Designing a minibinder against gamma-glutamylcyclotransferase

The target is a gamma-glutamylcyclotransferase from Hyphomicrobiales.

Target sequence: MTSRLYFAYGSNMDRAHMARLCPQAEPYGVAALRSYKYVMAASGFATVIPWPGSFVHGVLWKVGPKEIAALDRYEDVAGGLYRAVHLPVKYNDRLLRALIYLASGDKTGVTPPGYIEKIVQAAKDWNFPAGYVEHLAKQSAAGAKRMR

Starting binder sequence: QEEEEFEFYDFEEMRADFQRLFMELLLMFFRFMLFSFSGDDDNDYFPPFDDEDGRRQRLEAFMRDFFEMLEEFLEELRRLREESDR

Backbone model:
């Protein structure tokens, strides 16, 4: 079967975490999701929403069926915490079709301590632009205050 | 550099994904406009505005990004059509 691309913008950007979750996944590169904005969902975990004038940096992982099954379980797709969609992401000069998980439903929760800091550190480790890293940290802090 | 084998979009996949994305962005744009016309302090739903210049700059950014995204999708559709004609 054909390998697929998975776009991670949150905790699964962390190499150690991803290696534990999907040991066979291989990094493909860094890409951008145009016209979306990084926010914190009601659950207390990261998501992205349509937002013209903004973009989201993320990591593309090359994944197969076993990895997709593991991701679906991790994101609790069956329970409605996240939903899987496909969206175009910009990699170099082309648009590639990528699997992305978006928060869905109305489940509520509390962001675990250190969650946002891990995402910011992963963005630094992947050499995301410094301006985006600063933006990400501000967005995560603002988003963490807004939910009930 | 040598490209790895990936599932690129086909024409119908690109059209479908674009149609869905376009609808979502259009709804967001209408929400922005409705808050601007409602006469309450609705600017707070969308990022804080200092004044009319801040509101105008935000609208311009919305429109610029929207048309750039549209151009990217149309370019990709053209490429996909060309590839299928071979």
């Amino acid at each position: 079967m054909t390998s697929r691309l998975y776009f991670a913008y949150g905790s699964n950007m962390d190499r150690a975490h991803m290696a534990r979750l999907c040991p066979q996944a291989e990094p493909y590169g860094v890409a951008a999701l145009r016209s979306y904005k990084y926010v914190m969902a009601a659950s207390g975990f990261a998501t992205v929403i349509p937002w013209p004038g903004s973009f989201v940096h993320g990591v593309l992982w090359k994944v197969g069926p076993k990895e997709i099954a593991a991701l679906d379980r991790y994101e609790d797709v069956a329970g409605g915490l996240y939903r899987a969609v496909h969206l175009p992401v910009k990699y170099n000069d082309r648009l590639l079709r990528a699997l992305i998980y978006l928060a869905s439903g109305d489940k509520t929760g509390v962001t675990p301590p250190g969650y946002i800091e891990k995402i910011v550190q992963a963005a630094k480790d992947w050499n995301f632009p410094a301006g985006y890293v600063e933006h990400l940290a501000k967005q995560s802090a603002a988003g963490a205050k807004r939910m009930r | 550099q040598e490209e790895e084998e990936f599932e690129f979009y086909d024409f119908e996949e690109m059209r479908a994904d674009f149609q869905r994305l376009f609808m979502e962005l259009l709804l967001m744009f209408f929400r922005f406009m409705l808050f601007s016309f409602s006469g309450d302090d609705d600017n707070d739903y969308f990022p804080p505005f200092d004044d009319e210049d801040g509101r105008r700059q935000r609208l311009e950014a919305f429109m610029r990004d929207f048309f750039e995204m549209l151009e990217e999708f149309l370019e990709e559709l053209r490429r996909l059509r060309e590839e299928s004609d071979r």

All structures and changes in binding described here come from a computer model that evaluates predicted interfaces, and none has been measured.

Trial 1. The starting design is the first baseline, the best design so far against which a trial is judged. E7R reverses the charge of the binder's loop residue Glu7, which only grazes target Arg4 and Arg97. The mutation is predicted to be harmless but brings no gain, and it is dropped. Arg7 finds no lasting partner, so little is given up or added.

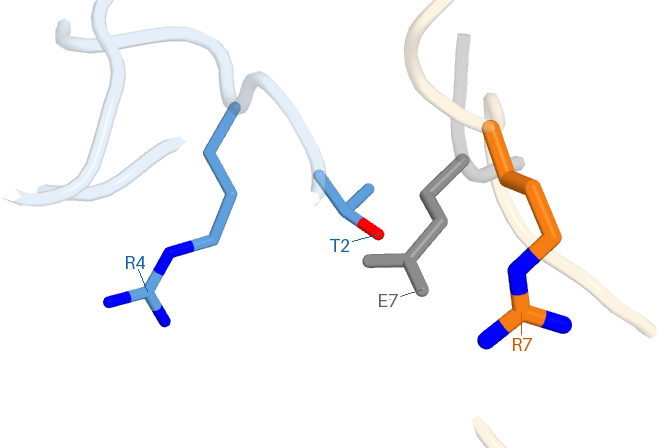
E7R beside target Thr2 and Arg4, with the old side chain in gray, the new one in orange and target residues in blue. Here and below, any dashes link polar atoms that lie close in one sampled model; the text follows the consensus of the predictions, so the two can differ.

Trial 2. E68R changes the binder's Glu68, in helix 2, which forms a salt bridge with target Arg34. The score is about level, and the baseline stays. The variant cannot be placed reliably on the target, so its contacts are unknown, but the result suggests that this salt bridge is dispensable.

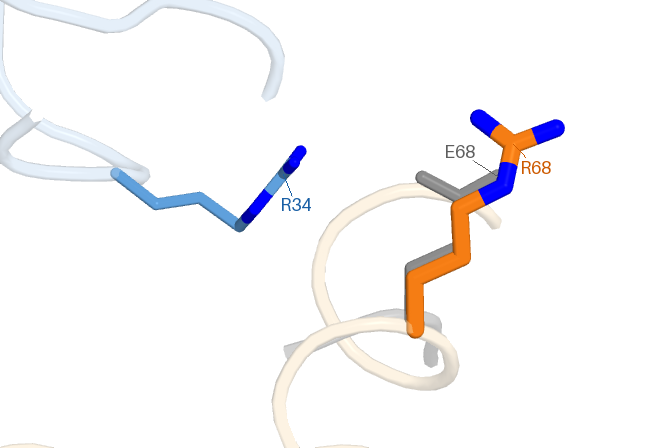
E68R with target Arg34.

Trial 3. L21Q puts a polar amide in helix 1, where the binder's Leu21 rests against target Tyr36. Predicted affinity is essentially unchanged, and the mutation is not kept. Gln21 lies against target Leu87 and Pro88 instead. Binder Glu72 gains contact with target Arg34, while binder Leu25 and Asp65 lose contacts with target Pro52 and Gly53. The gains and losses may simply cancel.

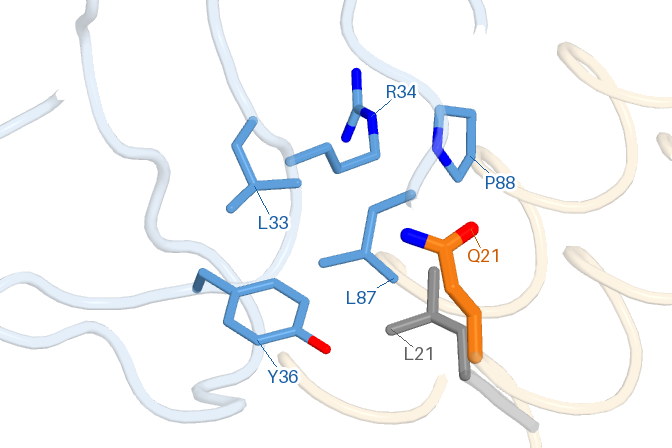
L21Q among target Leu33, Arg34, Tyr36, Leu87 and Pro88.

Trial 4. E13F, R20L and M69F are made together. In binder helix 1, Glu13 lies against target Arg97 and Arg20 brushes Val85; in helix 2, Met69 touches target Arg34. The combination is predicted to be harmful and is discarded. No dependable structure emerges, and no single mutation can be blamed, although removing an acid beside Arg97 is one plausible cost.

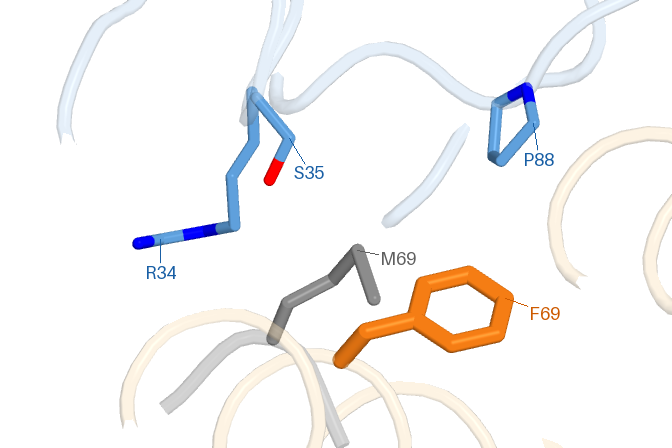
M69F near target Arg34, Ser35 and Pro88.

Trial 5. E68D shortens the binder's Glu68, the salt-bridge partner of target Arg34, by one methylene group. The variant is neither superior nor inferior by the score, so the baseline stands. Asp68 still forms the bridge. Since arginine also made little difference here, position 68 appears tolerant of both length and charge.

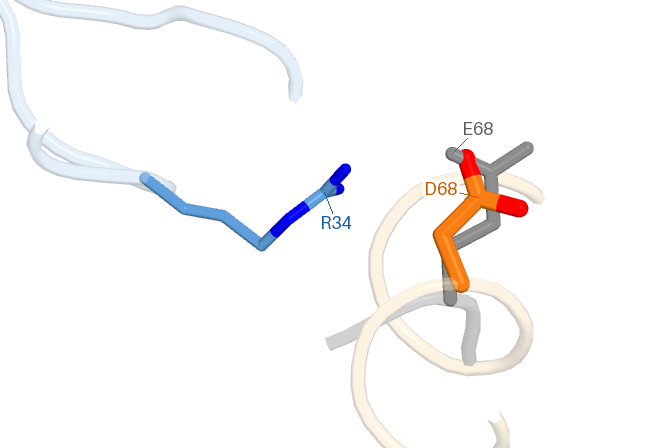
E68D with target Arg34.

Trial 6. E3I, F6E and D44E alter three loop residues of the binder. Glu3 and Asp44 have no persistent contacts, whereas Phe6 lies against target Leu5, Tyr28 and Lys62. Predicted affinity increases, and all three mutations enter the baseline. Ile3 now nestles against target Arg94 and Leu96, and binder Phe8 also reaches Arg94. Glu6 and Glu44 make only glancing contact, with target Arg4 and Trp51 respectively. The new nonpolar packing at position 3 could outweigh the lost aromatic ring, but the trial does not separate the three effects.

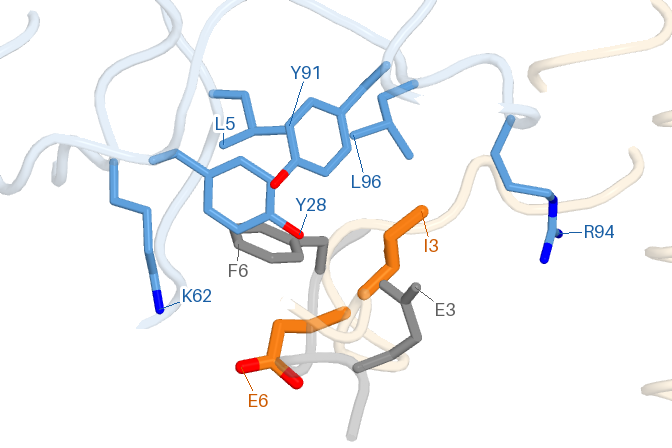
F6E and E3I with target Leu5, Tyr28, Lys62, Tyr91, Arg94 and Leu96.

Trial 7. E6D, Y9R and D65E are combined. The binder's Glu6 skims target Arg4, and its loop residue Tyr9 contacts Pro88, Leu95, Leu96 and Arg97. Asp65, in helix 2, forms a salt bridge with target Arg34, hydrogen-bonds to Ser35 and the Gly53 backbone, and touches Pro52. The variant is inferior by the score and is set aside. Its binding geometry is uncertain. Either a positive charge beside Arg97 or a longer acid in the close network around position 65 could be responsible.

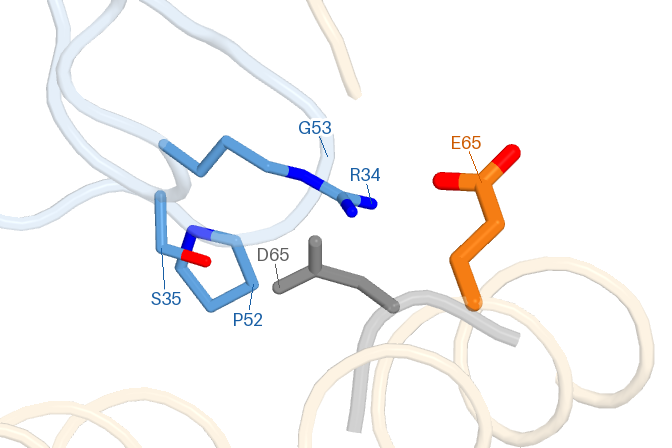
D65E with target Arg34, Ser35, Pro52 and Gly53.

Trial 8. Y9A reduces the binder's Tyr9 to a methyl side chain, removing the ring that lies against target Pro88, Leu95, Leu96 and Arg97. This mutation is predicted to be harmful, and Tyr9 stays. The model cannot settle on a position for the variant, but alanine is presumably too small to cover this largely nonpolar patch. A need for an uncharged ring would also fit the result of the trial containing Y9R.

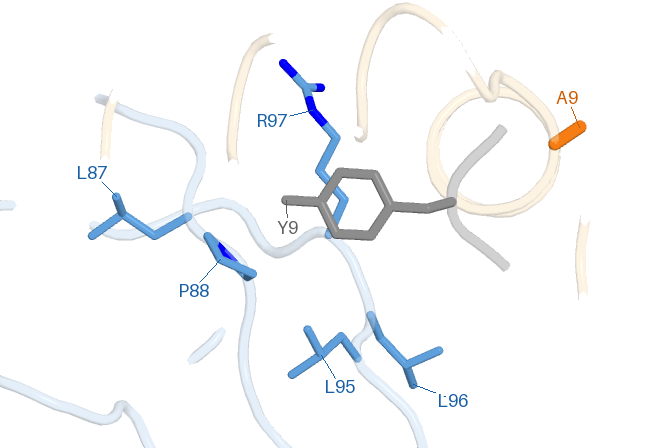
Y9A laid onto the earlier design's pose, with target Leu87, Pro88, Leu95, Leu96 and Arg97.

Trial 9. E7L returns to the binder's Glu7, which in the current baseline touches target Leu5. The mutation is predicted to be helpful and is carried forward. Leu7 contacts target Arg4, Leu5 and Tyr28, partly covering the surface that Phe6 originally occupied. Binder Arg79 gains a salt bridge with target Asp93, although the Pro47 contact with target Trp51 and the Asp65 hydrogen bond to target Gly53 disappear. A nonpolar side chain probably suits Leu5 and Tyr28 better than glutamate or arginine, though arginine was tried while Phe6 was still present.

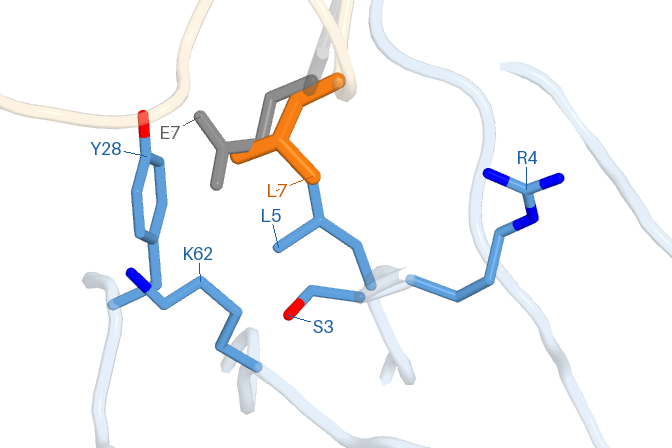
E7L with target Ser3, Arg4, Leu5, Tyr28 and Lys62.

Trial 10. L25V trims the binder's Leu25, a helix 1 residue resting on target Pro52. Predicted affinity increases, and Val25 joins the baseline. The valine touches both Ser35 and Pro52 of the target. Elsewhere, binder Asp17 gains contact with target His86, and binder Met14 loses Leu95. The shorter, branched side chain may let the helix sit more snugly against these target loops.

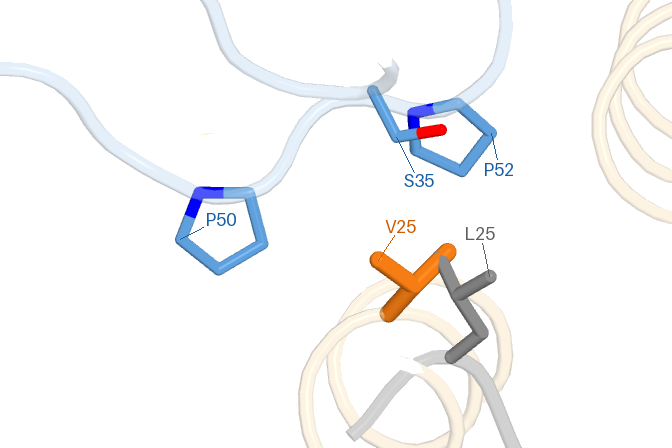
L25V near target Ser35, Pro50 and Pro52.

Trial 11. L21Q is now tried together with F32M and D42N. The binder's Leu21 contacts target Tyr36, Leu87 and Pro88, while Phe32 in helix 1 and Asp42 in a loop have no regular partners. The triple mutant is superior by the score and becomes the baseline. Gln21 keeps Leu87 and Pro88 and adds a hydrogen bond to the backbone of target Arg34. Met32 settles against target Trp51 and Pro52, which binder Phe46 leaves, and Asn42 stays clear of the target. Both the hydrogen bond and the flexible methionine could contribute. L21Q alone was neutral in an earlier background, so it cannot be assigned the credit.

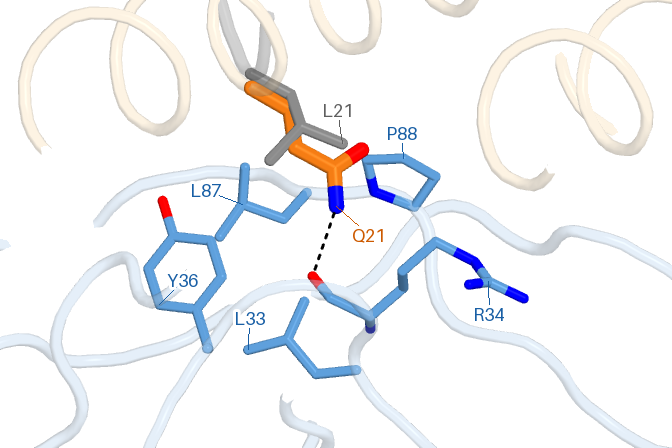
L21Q with target Leu33, Arg34, Tyr36, Leu87 and Pro88.

Trial 12. D65Q, E68D and E83D change three acids in binder helix 2. Asp65 and Glu68 both form salt bridges with target Arg34, and Glu83 forms one with Arg94; Asp65 also contacts Ser35, Pro52 and Gly53. Predicted affinity decreases, and the baseline is retained. Gln65 hydrogen-bonds to Ser35 and to the backbone of Gly53 and Ser54, but has no charge to pair with Arg34. Asp68 scarcely reaches Arg34, and Asp83 loses its partner. E68D alone was tolerated earlier, so the other two mutations, or the loss of all three bridges at once, are likelier causes.

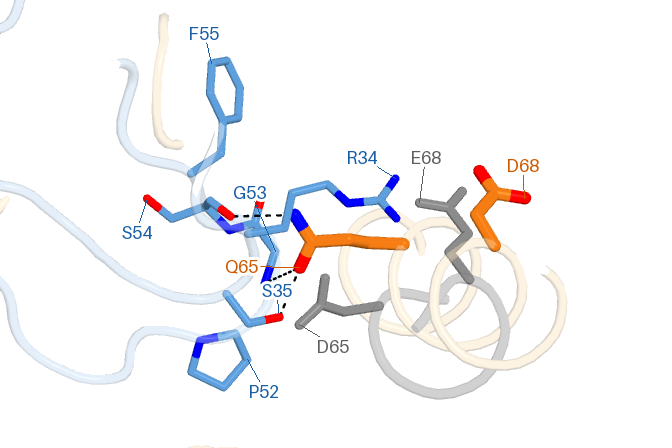
D65Q and E68D with target Arg34, Ser35, Pro52, Gly53, Ser54 and Phe55.

Trial 13. E13W places a large aromatic ring in helix 1, where the binder's Glu13 lies along target Arg97 and forms a salt bridge with it. The mutation is predicted to be very harmful and is rejected. Trp13 still touches Arg97, but the bridge is gone, and binder Ile3 loses its contacts with target Tyr91, Arg94 and Leu96. The ring seems a poor substitute for the charge, and its bulk may displace the binder's N-terminal loop. The trial containing E13F is consistent with this reading.

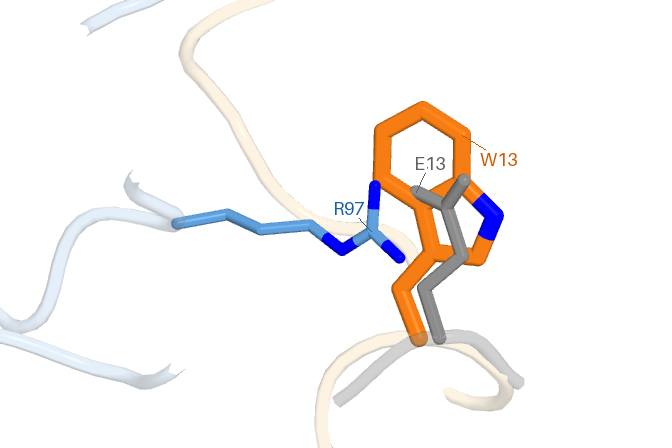
E13W with target Arg97.

Trial 14. E72K reverses the charge of the binder's Glu72, in helix 2, which forms salt bridges with target Arg34 and Lys90 and touches Leu95. Predicted affinity decreases sharply, so Glu72 remains. Lys72 keeps the Leu95 contact and pairs with target Asp93, but it sits close to the positive Lys90, and binder Arg79 loses its own bridge to Asp93. The likely cost is that two attractions give way to a repulsion, while the new bridge merely replaces an existing one.

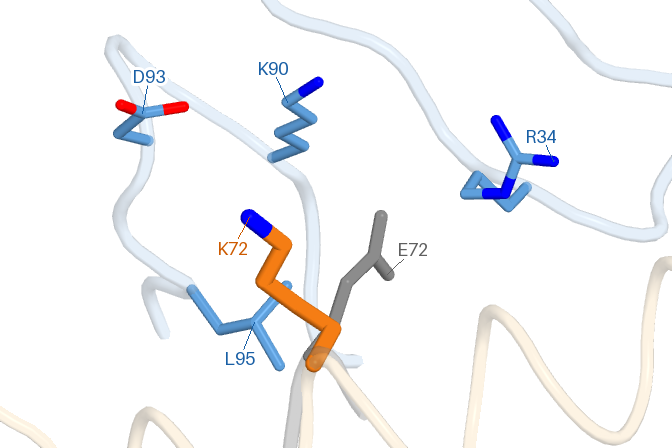
E72K among target Arg34, Lys90, Asp93 and Leu95.

Trial 15. E4D shortens the binder's loop residue Glu4, which hydrogen-bonds to target Tyr28 and forms a salt bridge with Lys62. The change is predicted to be harmless, but without a gain it is not adopted. Asp4 keeps the bridge and makes a backbone hydrogen bond with Tyr28. The loop is probably flexible enough to present either acid.

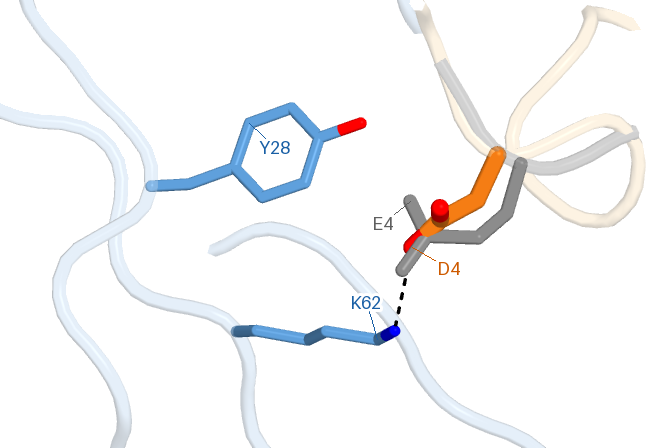
E4D with target Tyr28 and Lys62.

Trial 16. R58M replaces the binder's Arg58, in helix 2, which has no stable target contact in the current baseline. The mutant is superior by the score and becomes the new baseline. Met58 lies against target Pro52, and binder Pro48 gains contact with Trp51. Some contacts lapse, including that of binder Met28 with Pro52. An uncharged, flexible side chain plausibly suits this nonpolar loop better than arginine does.

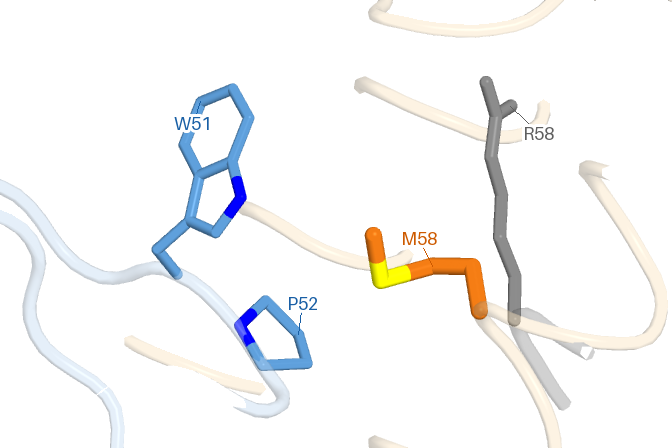
R58M beside target Trp51 and Pro52.

The best design overall is that of trial 16, carrying E3I, F6E, E7L, L21Q, L25V, F32M, D42N, D44E and R58M. It is far superior to the starting design by the score, and its interface is predicted with confidence.

Final binder sequence: QEIEEELFYDFEEMRADFQRQFMEVLLMFFRMMLFSFSGDDNNEYFPPFDDEDGRRQMLEAFMRDFFEMLEEFLEELRRLREESDR

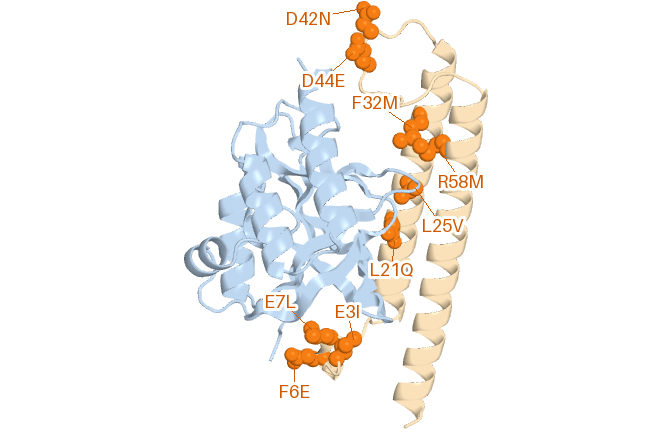
The whole final complex, with the target in pale blue, the binder in pale orange and side chains that differ from the start as orange spheres.

For this target, the predictions favor acids facing its basic residues and well-fitted nonpolar side chains on its exposed hydrophobic patches. The clearest requirements are binder Glu13 against target Arg97, Glu72 between Arg34 and Lys90, and the ring of Tyr9 over Pro88, Leu95, Leu96 and Arg97. Single mutations also support Leu7 against target Leu5 and Tyr28, a compact Val25 against Ser35 and Pro52, and Met58 against Pro52.

The evidence is less direct for binder Ile3 on target Tyr91, Arg94 and Leu96, for Met32 on Trp51 and Pro52, and for the Gln21 hydrogen bond to the Arg34 backbone, since each was adopted in a group. Binder Asp65, beside target Ser35 and Gly53, and Glu83, paired with Arg94, seem worth keeping, though they too were tested only in combinations. Position 4 accepts either acid, and position 68 appears permissive. The predictions argue against a bulky aromatic at 13, a positive charge at 72, removing the ring at 9, and giving up several salt bridges along helix 2 at once.